# Designing a minibinder against a fibroblast growth factor

The target was a fibroblast growth factor from Otophysi, a group of bony fishes. Its binding site consisted mostly of loops rich in lysine and arginine, and the binder was a helical protein of 93 residues.

Target sequence: MEASGGQAGVQDYRRRTRLHCLNGGYHLLILPDGAVQGSREEEHRYSVLRIKAVSPGVVVIEGVEAGRFLSMSEDGTLYGSPSVTDESYFLERIEENHYNTYQSQKYGPNWYVGLKKNGNPKNGSRTHIGQKAIFFLPLQLDQMKD

Starting binder sequence: MTKEERVKILMEKVRRGEELSKEEIEFLLENVFPVPDGETPEEIELIKKQLKVFKKALEKASEEDKEFVEKLKEVIESLERIKRSAEKEAAKQ

Predicted complex (target, then binder):
């Protein structure tokens, strides 16, 4: 049974979304070589993500162009995996400030996806709910065609 | 007074090195408060001030107040981790 179908408010955010980081205004990129980076380029091809709910509050995040899945290693490093693994599951929450946070399911609590002020990925072990680095605004692409 | 205004007031007290009451600590623990990224010496110093406040509160806490103590330990652990990582990176400069 699909976990995302537990309640009204199923959003079609899973199709094509950019994640805009509060810290410096970068979009999250997943690159073809597996690197994770931030870019302020408004329409970067590697910033288009597909976010799929796999159970209540748990998502997998795919870089559509790279064909890789956002993942966090045991040392807190963000990377794009060629396949979904147990490092690819994130707890997605909408916080009171209306931004989303993403915590590693495997290595949490308090290990968040984040970008530094310079756009580089922040190590999950250096994150906290009170930092701007971990807040993302999902920007849904206004496209009816996949 | 809004939650955001109250948090700002309390964080200014922390920046000045003032102690917070248990009720003020509980308010911070029940709400999101700003934590520095630790990318500058000034940010590392503020993390240290936050740690001092929470550690003092932990010293004074009753062990019977298990939820409060657990929340204090969690935030202290997080801030210590951030501080250690930031200090290690700074030492490489």
């Amino acid at each position: 049974m699909e976990a995302s179908g537990g309640q009204a408010g199923v959003q079609d955010y899973r199709r094509r979304t950019r994640l805009h980081c509060l810290n410096g205004g970068y979009h999250l990129l997943i690159l073809p070589d597996g690197a994770v980076q931030g870019s302020r380029e408004e329409e970067h091809r590697y910033s288009v993500l597909r976010i799929k709910a796999v159970s209540p509050g748990v998502v997998v995040i795919e870089g559509v162009e790279a064909g890789r899945f956002l993942s966090m290693s045991e040392d807190g490093t963000l990377y794009g995996s060629p396949s979904v693994t147990d490092e690819s599951y994130f707890l997605e929450r909408i916080e009171e400030n209306h931004y989303n946070t993403y915590q590693s399911q495997k290595y949490g609590p308090n290990w968040y996806v984040g970008l530094k002020k310079n756009g580089n990925p922040k190590n999950g072990s250096r994150t906290h709910i009170g930092q701007k680095a971990i807040f993302f605004l999902p920007l849904q692409l206004d496209q009816m065609k996949d | 007074m809004t939650k955001e205004e109250r948090v700002k007031i309390l964080m200014e007290k922390v920046r000045r090195g003032e102690e917070l009451s248990k009720e003020e600590i509980e308010f911070l623990l029940e709400n999101v408060f700003p934590v520095p990224d630790g990318e500058t010496p000034e940010e590392i110093e503020l993390i240290k001030k936050q740690l001092k406040v929470f550690k003092k509160a932990l010293e004074k806490a009753s062990e019977e107040d298990k939820e409060f103590v657990e929340k204090l330990k969690e935030v202290i652990e997080s801030l210590e981790r951030i501080k250690r990582s930031a200090e290690k990176e700074a030492a490489k400069q």

All structures and outcomes described here were predicted by computer, and none was measured in an experiment.

At the start, the binder's helix 2 lay against target H128 through Q131. The following loop reached target K122 and Q131, helix 3 reached K117, and helix 4 met S125 through T127. Each candidate was made by mutating the best binder so far, called the baseline, and was compared with it.

## Helix 4, the loops and helix 1

For D65E+I82F, the takeaway was that predicted binding deteriorated. Binder D65, in a loop, had no steady target contact, while I82 in helix 4 packed against target R126. The candidate could not be placed reliably on the target. A rigid phenyl ring may have fitted beside the arginine less well than isoleucine, but this pair did not separate the two mutations. Neither was kept.

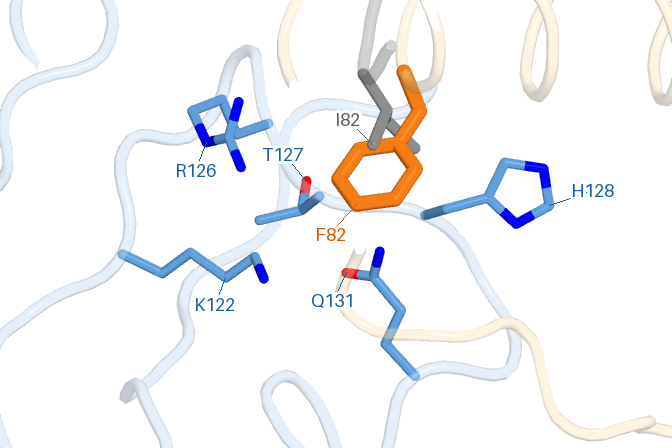
I82F near target R126, T127 and H128, with the old side chain in gray, the new one in orange and target residues in blue. Only one of the repeated predictions is pictured each time, with dashes for its possible hydrogen bonds; the discussion ignores those that don't recur across predictions.

Once E39K was introduced, the binder was predicted to hold the target far more loosely. Binder E39, in the loop after helix 2, had only grazed target K116, K117 and K122, yet its replacement left no dependable docking arrangement. Charges act at a distance, so a lysine facing three other lysines was probably repelled. E39 stayed.

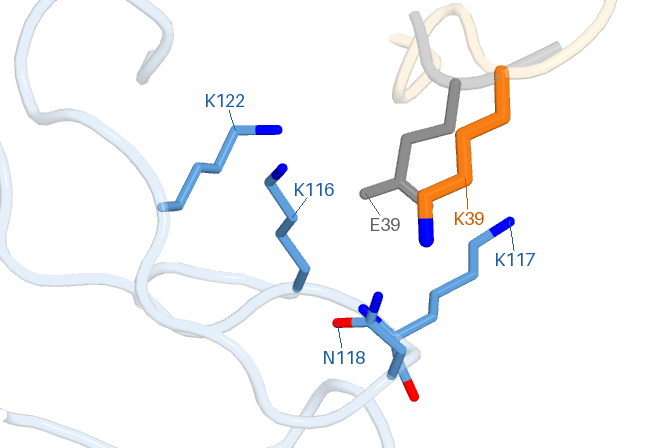
E39K, laid onto the earlier pose, near target K116, K117 and K122.

With K8L, the binder was expected to bind about as before. Neither lysine nor leucine at this helix 1 position made steady contact with the target, which probably explained why exchanging a charge for a hydrophobic group mattered so little. The starting design remained the baseline.

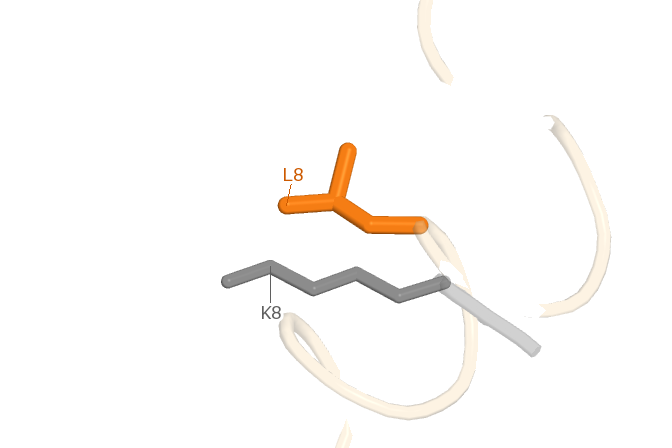
K8L, with no target residue close enough to be drawn.

## The loop after helix 2 and the R126 contact

For P36L, the prediction was a large improvement in binding. Proline and leucine at this loop position both made a backbone hydrogen bond to target Q131, so the new side chain added no contact of its own. Nearby, however, binder F33 now packed against target H128, G130 and Q131, while binder V35 lost its packing on H128. Proline restricts the backbone, and removing it may have let this segment settle with the aromatic ring against the target. P36L was carried forward into the new baseline.

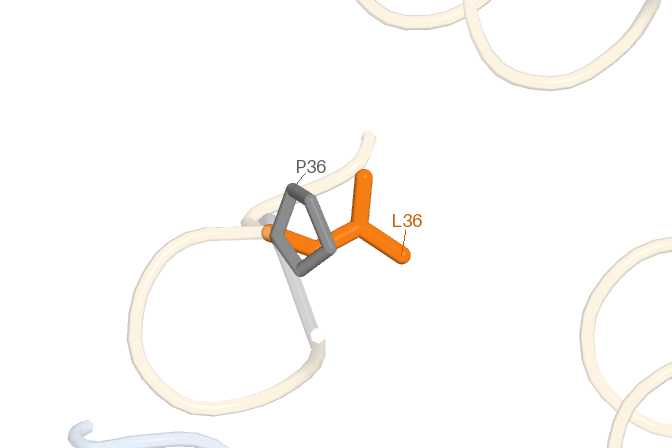
P36L, with no target residue close enough to be drawn.

When I82F was tested alone on this baseline, modelled binding became much looser. The phenylalanine still packed on target R126 and also reached H128, but the binder shifted. Binder L36 lost its backbone hydrogen bond to target Q131, and binder S78 lost both its hydrogen bond and its packing with H128. The larger ring apparently gained its extra contact by displacing others, and it was discarded.

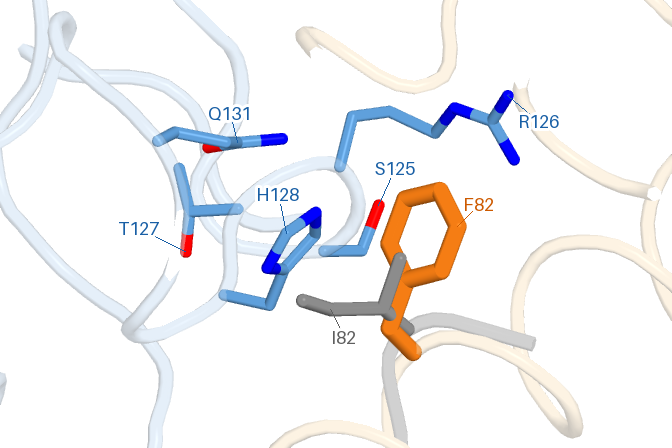
I82F near target R126 and H128, with the old binder laid onto the new pose.

With D37F, the binder was expected to bind far less avidly. In the baseline, this loop aspartate formed a salt bridge with target K117 and a backbone hydrogen bond to K122. No reliable pose emerged with phenylalanine, which could not pair with a lysine's charge and brought hydrophobic bulk into a polar region. D37 was retained.

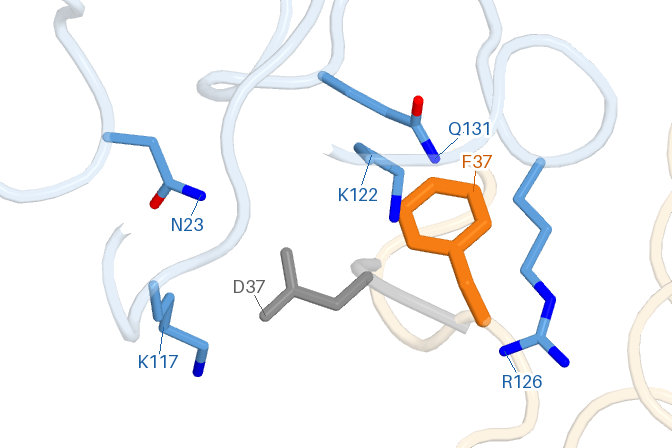
D37F, laid onto the earlier pose, near target K117 and K122.

The takeaway for D37A+E39Q was a steep decline in predicted binding. Besides removing the D37 salt bridge to target K117, it neutralized binder E39, which in this baseline packed on target K116 and formed salt bridges with K122 and R126. The candidate's placement became uncertain. Glutamine preserved the size of glutamate and alanine added no bulk, so lost charge was a likelier cause than crowding, although each mutation's share was unknown. The baseline stood.

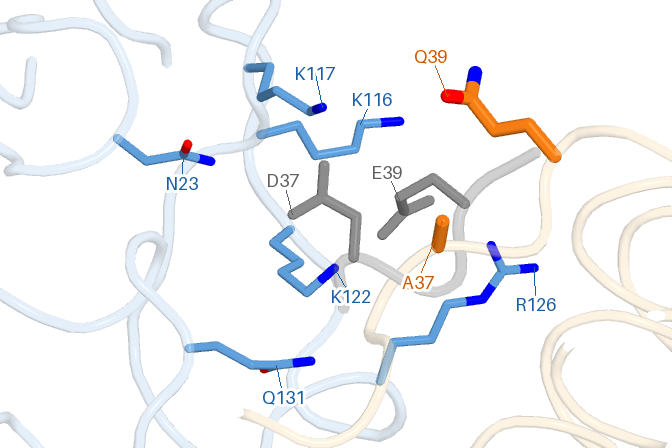
D37A+E39Q, laid onto the earlier pose, near target K116, K117, K122 and R126.

## Helix 2 and the surrounding polar contacts

Once E4M+F33T was in place, the predicted hold on the target was much weaker. Binder E4 in helix 1 had formed a salt bridge with target K132, and F33 in helix 2 had covered H128, G130 and Q131. Methionine lacks the charge and threonine the broad, flat surface, so either could have accounted for the failure to find a convincing pose. Both were dropped.

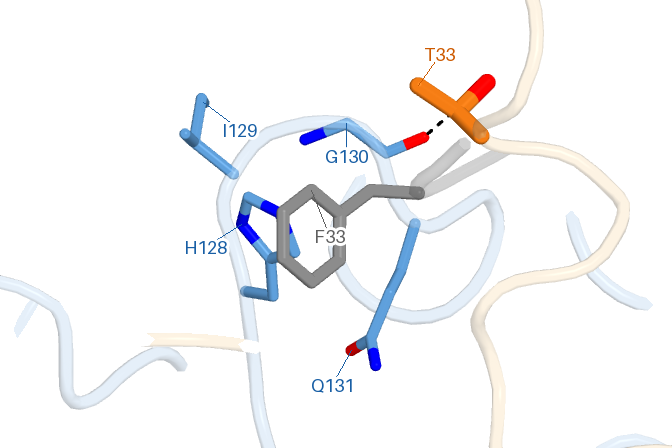
The F33T mutation of E4M+F33T, near target H128, G130 and Q131.

With E39D, computed binding was far less avid. Aspartate kept the packing on target K116 and the salt bridge with K122, but lost the bridge to R126. A new backbone hydrogen bond from binder D37 to target Q131 did not compensate. Aspartate is one methylene shorter than glutamate, which suggested that this position needed reach as well as negative charge. Glutamate stayed.

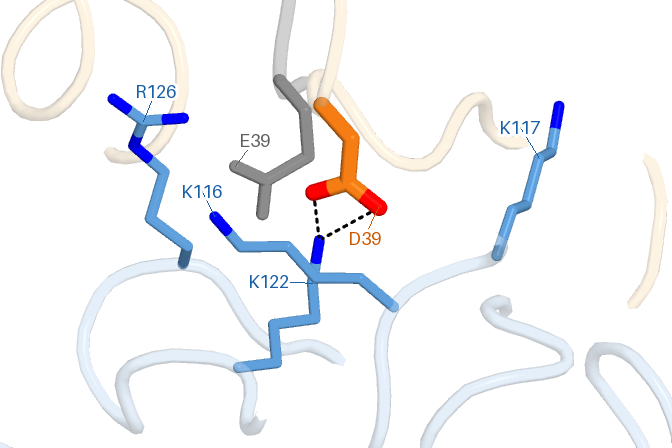
E39D near target K116, K117, K122 and R126.

For F33T+R81H, predicted binding deteriorated sharply. Alongside the loss of the F33 ring, this candidate replaced the helix 4 arginine that packed on target S125 and hydrogen-bonded to the backbone of S125 and T127. It had no well-defined position on the target. Histidine is shorter and offers fewer hydrogen bond donors, but its effect could not be separated from that of F33T. Neither was adopted.

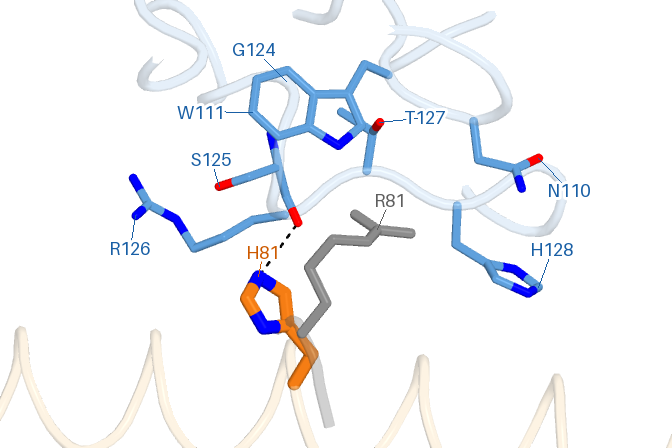
The R81H mutation of F33T+R81H, near target S125, R126 and T127.

After P34Y+E39A was introduced, the binder was modelled as binding much more loosely. Binder P34 in helix 2 had only brushed target G130 and K132, whereas E39 had supplied two salt bridges that alanine could not make. The model found no trustworthy docking. Earlier results made E39A the likelier cause, though the tyrosine may have contributed. The baseline was unchanged.

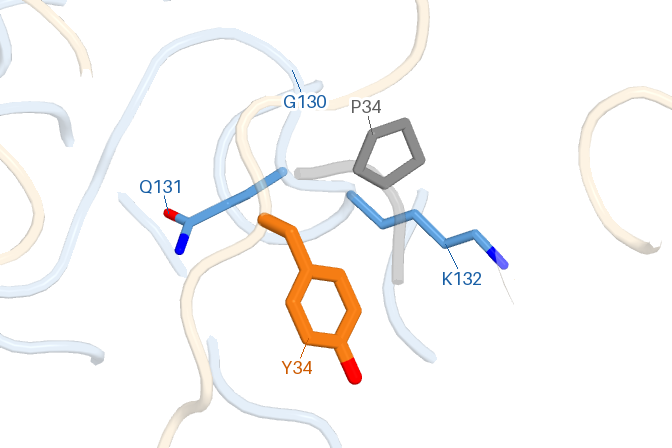
The P34Y mutation of P34Y+E39A, laid onto the earlier pose, near target G130, Q131 and K132.

## Helix 4 and the F33 patch

With E89D, the binder was expected to be far less avid. Binder E89 in helix 4 had formed a salt bridge with target R126, and shortening it left the pose unresolved. Aspartate may have fallen short of the arginine, and it is also less favorable in a helix than glutamate. E89 was kept.

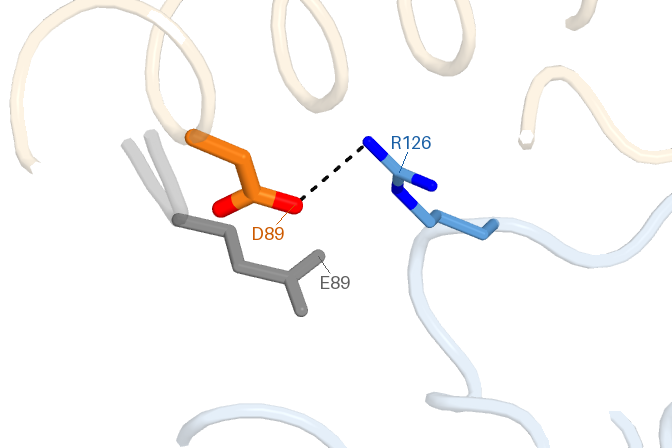
E89D near target R126.

The takeaway for F33L was a large loss of predicted binding. Where the phenylalanine had packed against target H128, G130 and Q131, leucine gave no reliable complex. Because leucine is also hydrophobic, this single mutation suggested that the ring's size and flat shape mattered, consistent with both threonine candidates. F33 remained.

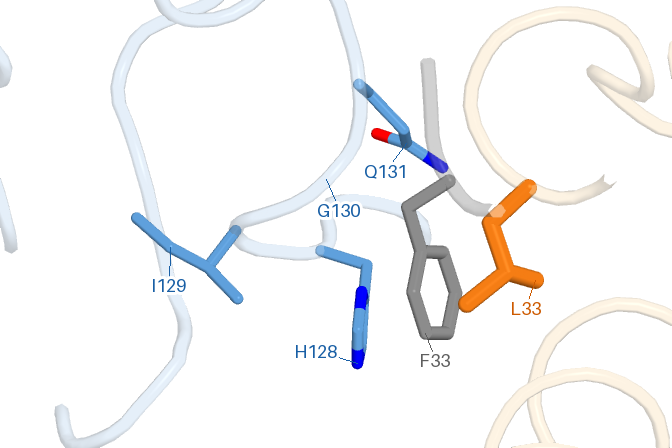
F33L near target H128, G130 and Q131.

Once F33T+S85T was applied, computed binding was much weaker. Binder S85 in helix 4 had hydrogen-bonded to target S125 and R126 and packed on R126. Threonine kept the hydroxyl but added a methyl group that might have crowded this spot. The candidate could not be docked with any certainty, but losing the F33 ring could have explained that alone. The pair was set aside.

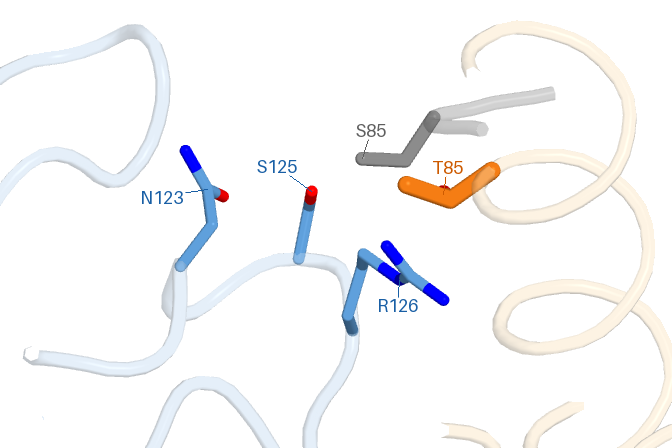
The S85T mutation of F33T+S85T, near target N123, S125 and R126.

With I82Y, the prediction was for far less avid binding. The isoleucine's packing on target R126 gave way to an uncertain pose. Tyrosine and phenylalanine had now both fared poorly here, suggesting that the space beside the arginine suited a compact aliphatic side chain better than a ring. I82 stayed.

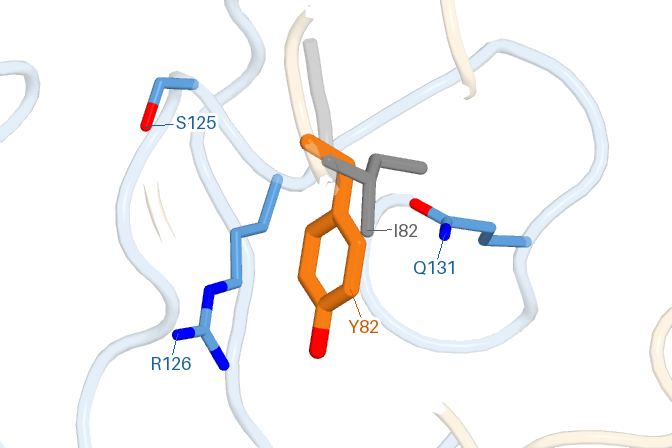
I82Y, laid onto the earlier pose, near target S125, R126 and Q131.

## Position 34 and helix 3

For P34D+Q50R, predicted binding deteriorated. Binder D34 merely grazed target G130, and position 50 in helix 3 had no steady contact before or after. Salt bridges appeared between binder E39 and target K116, and between binder K92 and target D75. However, binder F33 and L36 lost their contacts with target Q131, and binder S78 lost its hydrogen bond to H128. These losses apparently outweighed the added charge pairs, and neither mutation was kept.

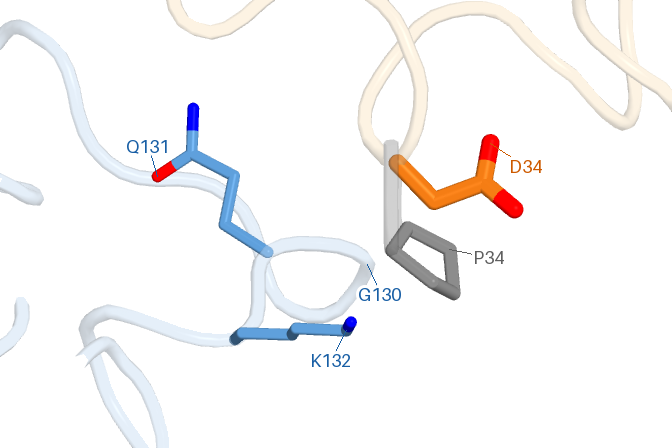
The P34D mutation of P34D+Q50R, near target G130, Q131 and K132.

When P34R+K56D was introduced, the binder was predicted to bind more tightly. Binder R34, like the proline, only brushed target G130 and K132, and position 56 in helix 3 made no steady contact as either residue. Elsewhere, binder E39 gained packing on target R126, while binder S78 lost packing on H128. These small changes did not clearly explain the gain, and neither mutation could be credited alone. Both were carried forward.

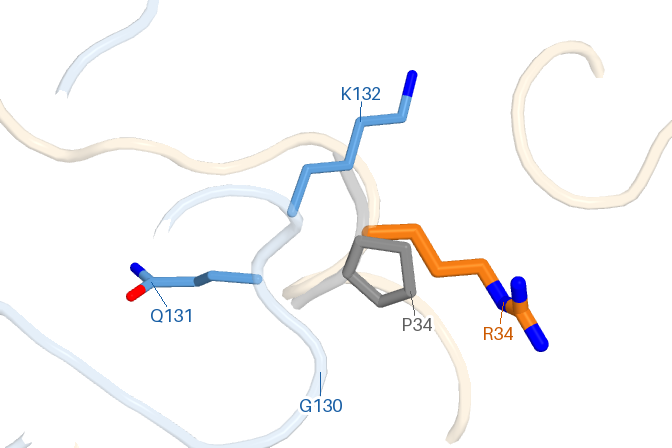
The P34R mutation of P34R+K56D, near target G130, Q131 and K132.

## What the target wanted from a binder

The best design was P34R+P36L+K56D. It had a confidently modelled interface and was predicted to bind far better than the starting design.

Final binder sequence: MTKEERVKILMEKVRRGEELSKEEIEFLLENVFRVLDGETPEEIELIKKQLKVFKDALEKASEEDKEFVEKLKEVIESLERIKRSAEKEAAKQ

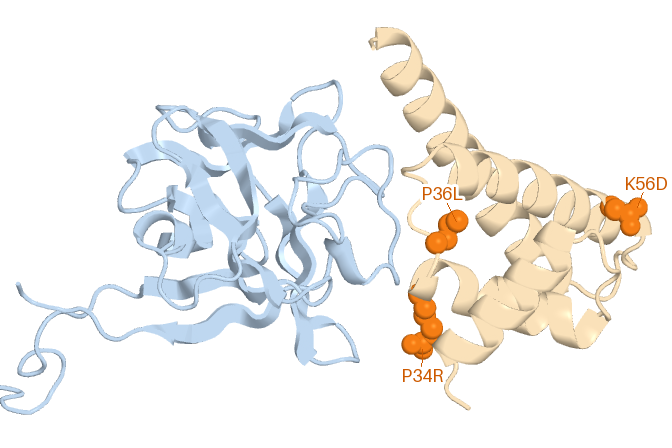
The final complex, with the target in pale blue, the binder in pale orange and the side chains that differ from the start as orange spheres.

The predictions favored acidic side chains facing the target's basic loops. Binder D37 paired with target K117, and E39, where the longer glutamate was preferred, paired with K116, K122 and R126. They also favored an aromatic ring at binder position 33, against target H128 and Q131, and leucine over proline at 36, whose backbone bonded to Q131.

On helix 4, the preferred residues were a compact isoleucine at 82, against target R126, and glutamate at 89, although its salt bridge was not among the final contacts. Binder S78 hydrogen-bonded to target H128, R81 to the backbone of S125 and T127, and S85 to S125 and R126. Binder E4 and K92 added salt bridges to target K132 and D75. None of these five was mutated alone, so their individual importance remained uncertain.

The predictions argued against neutralizing or reversing the loop's negative charges, shortening E39 or E89, shrinking F33, or placing an aromatic ring at 82. Even conservative mutations were poorly tolerated at several of these positions, and extra contacts did not pay when existing ones were lost.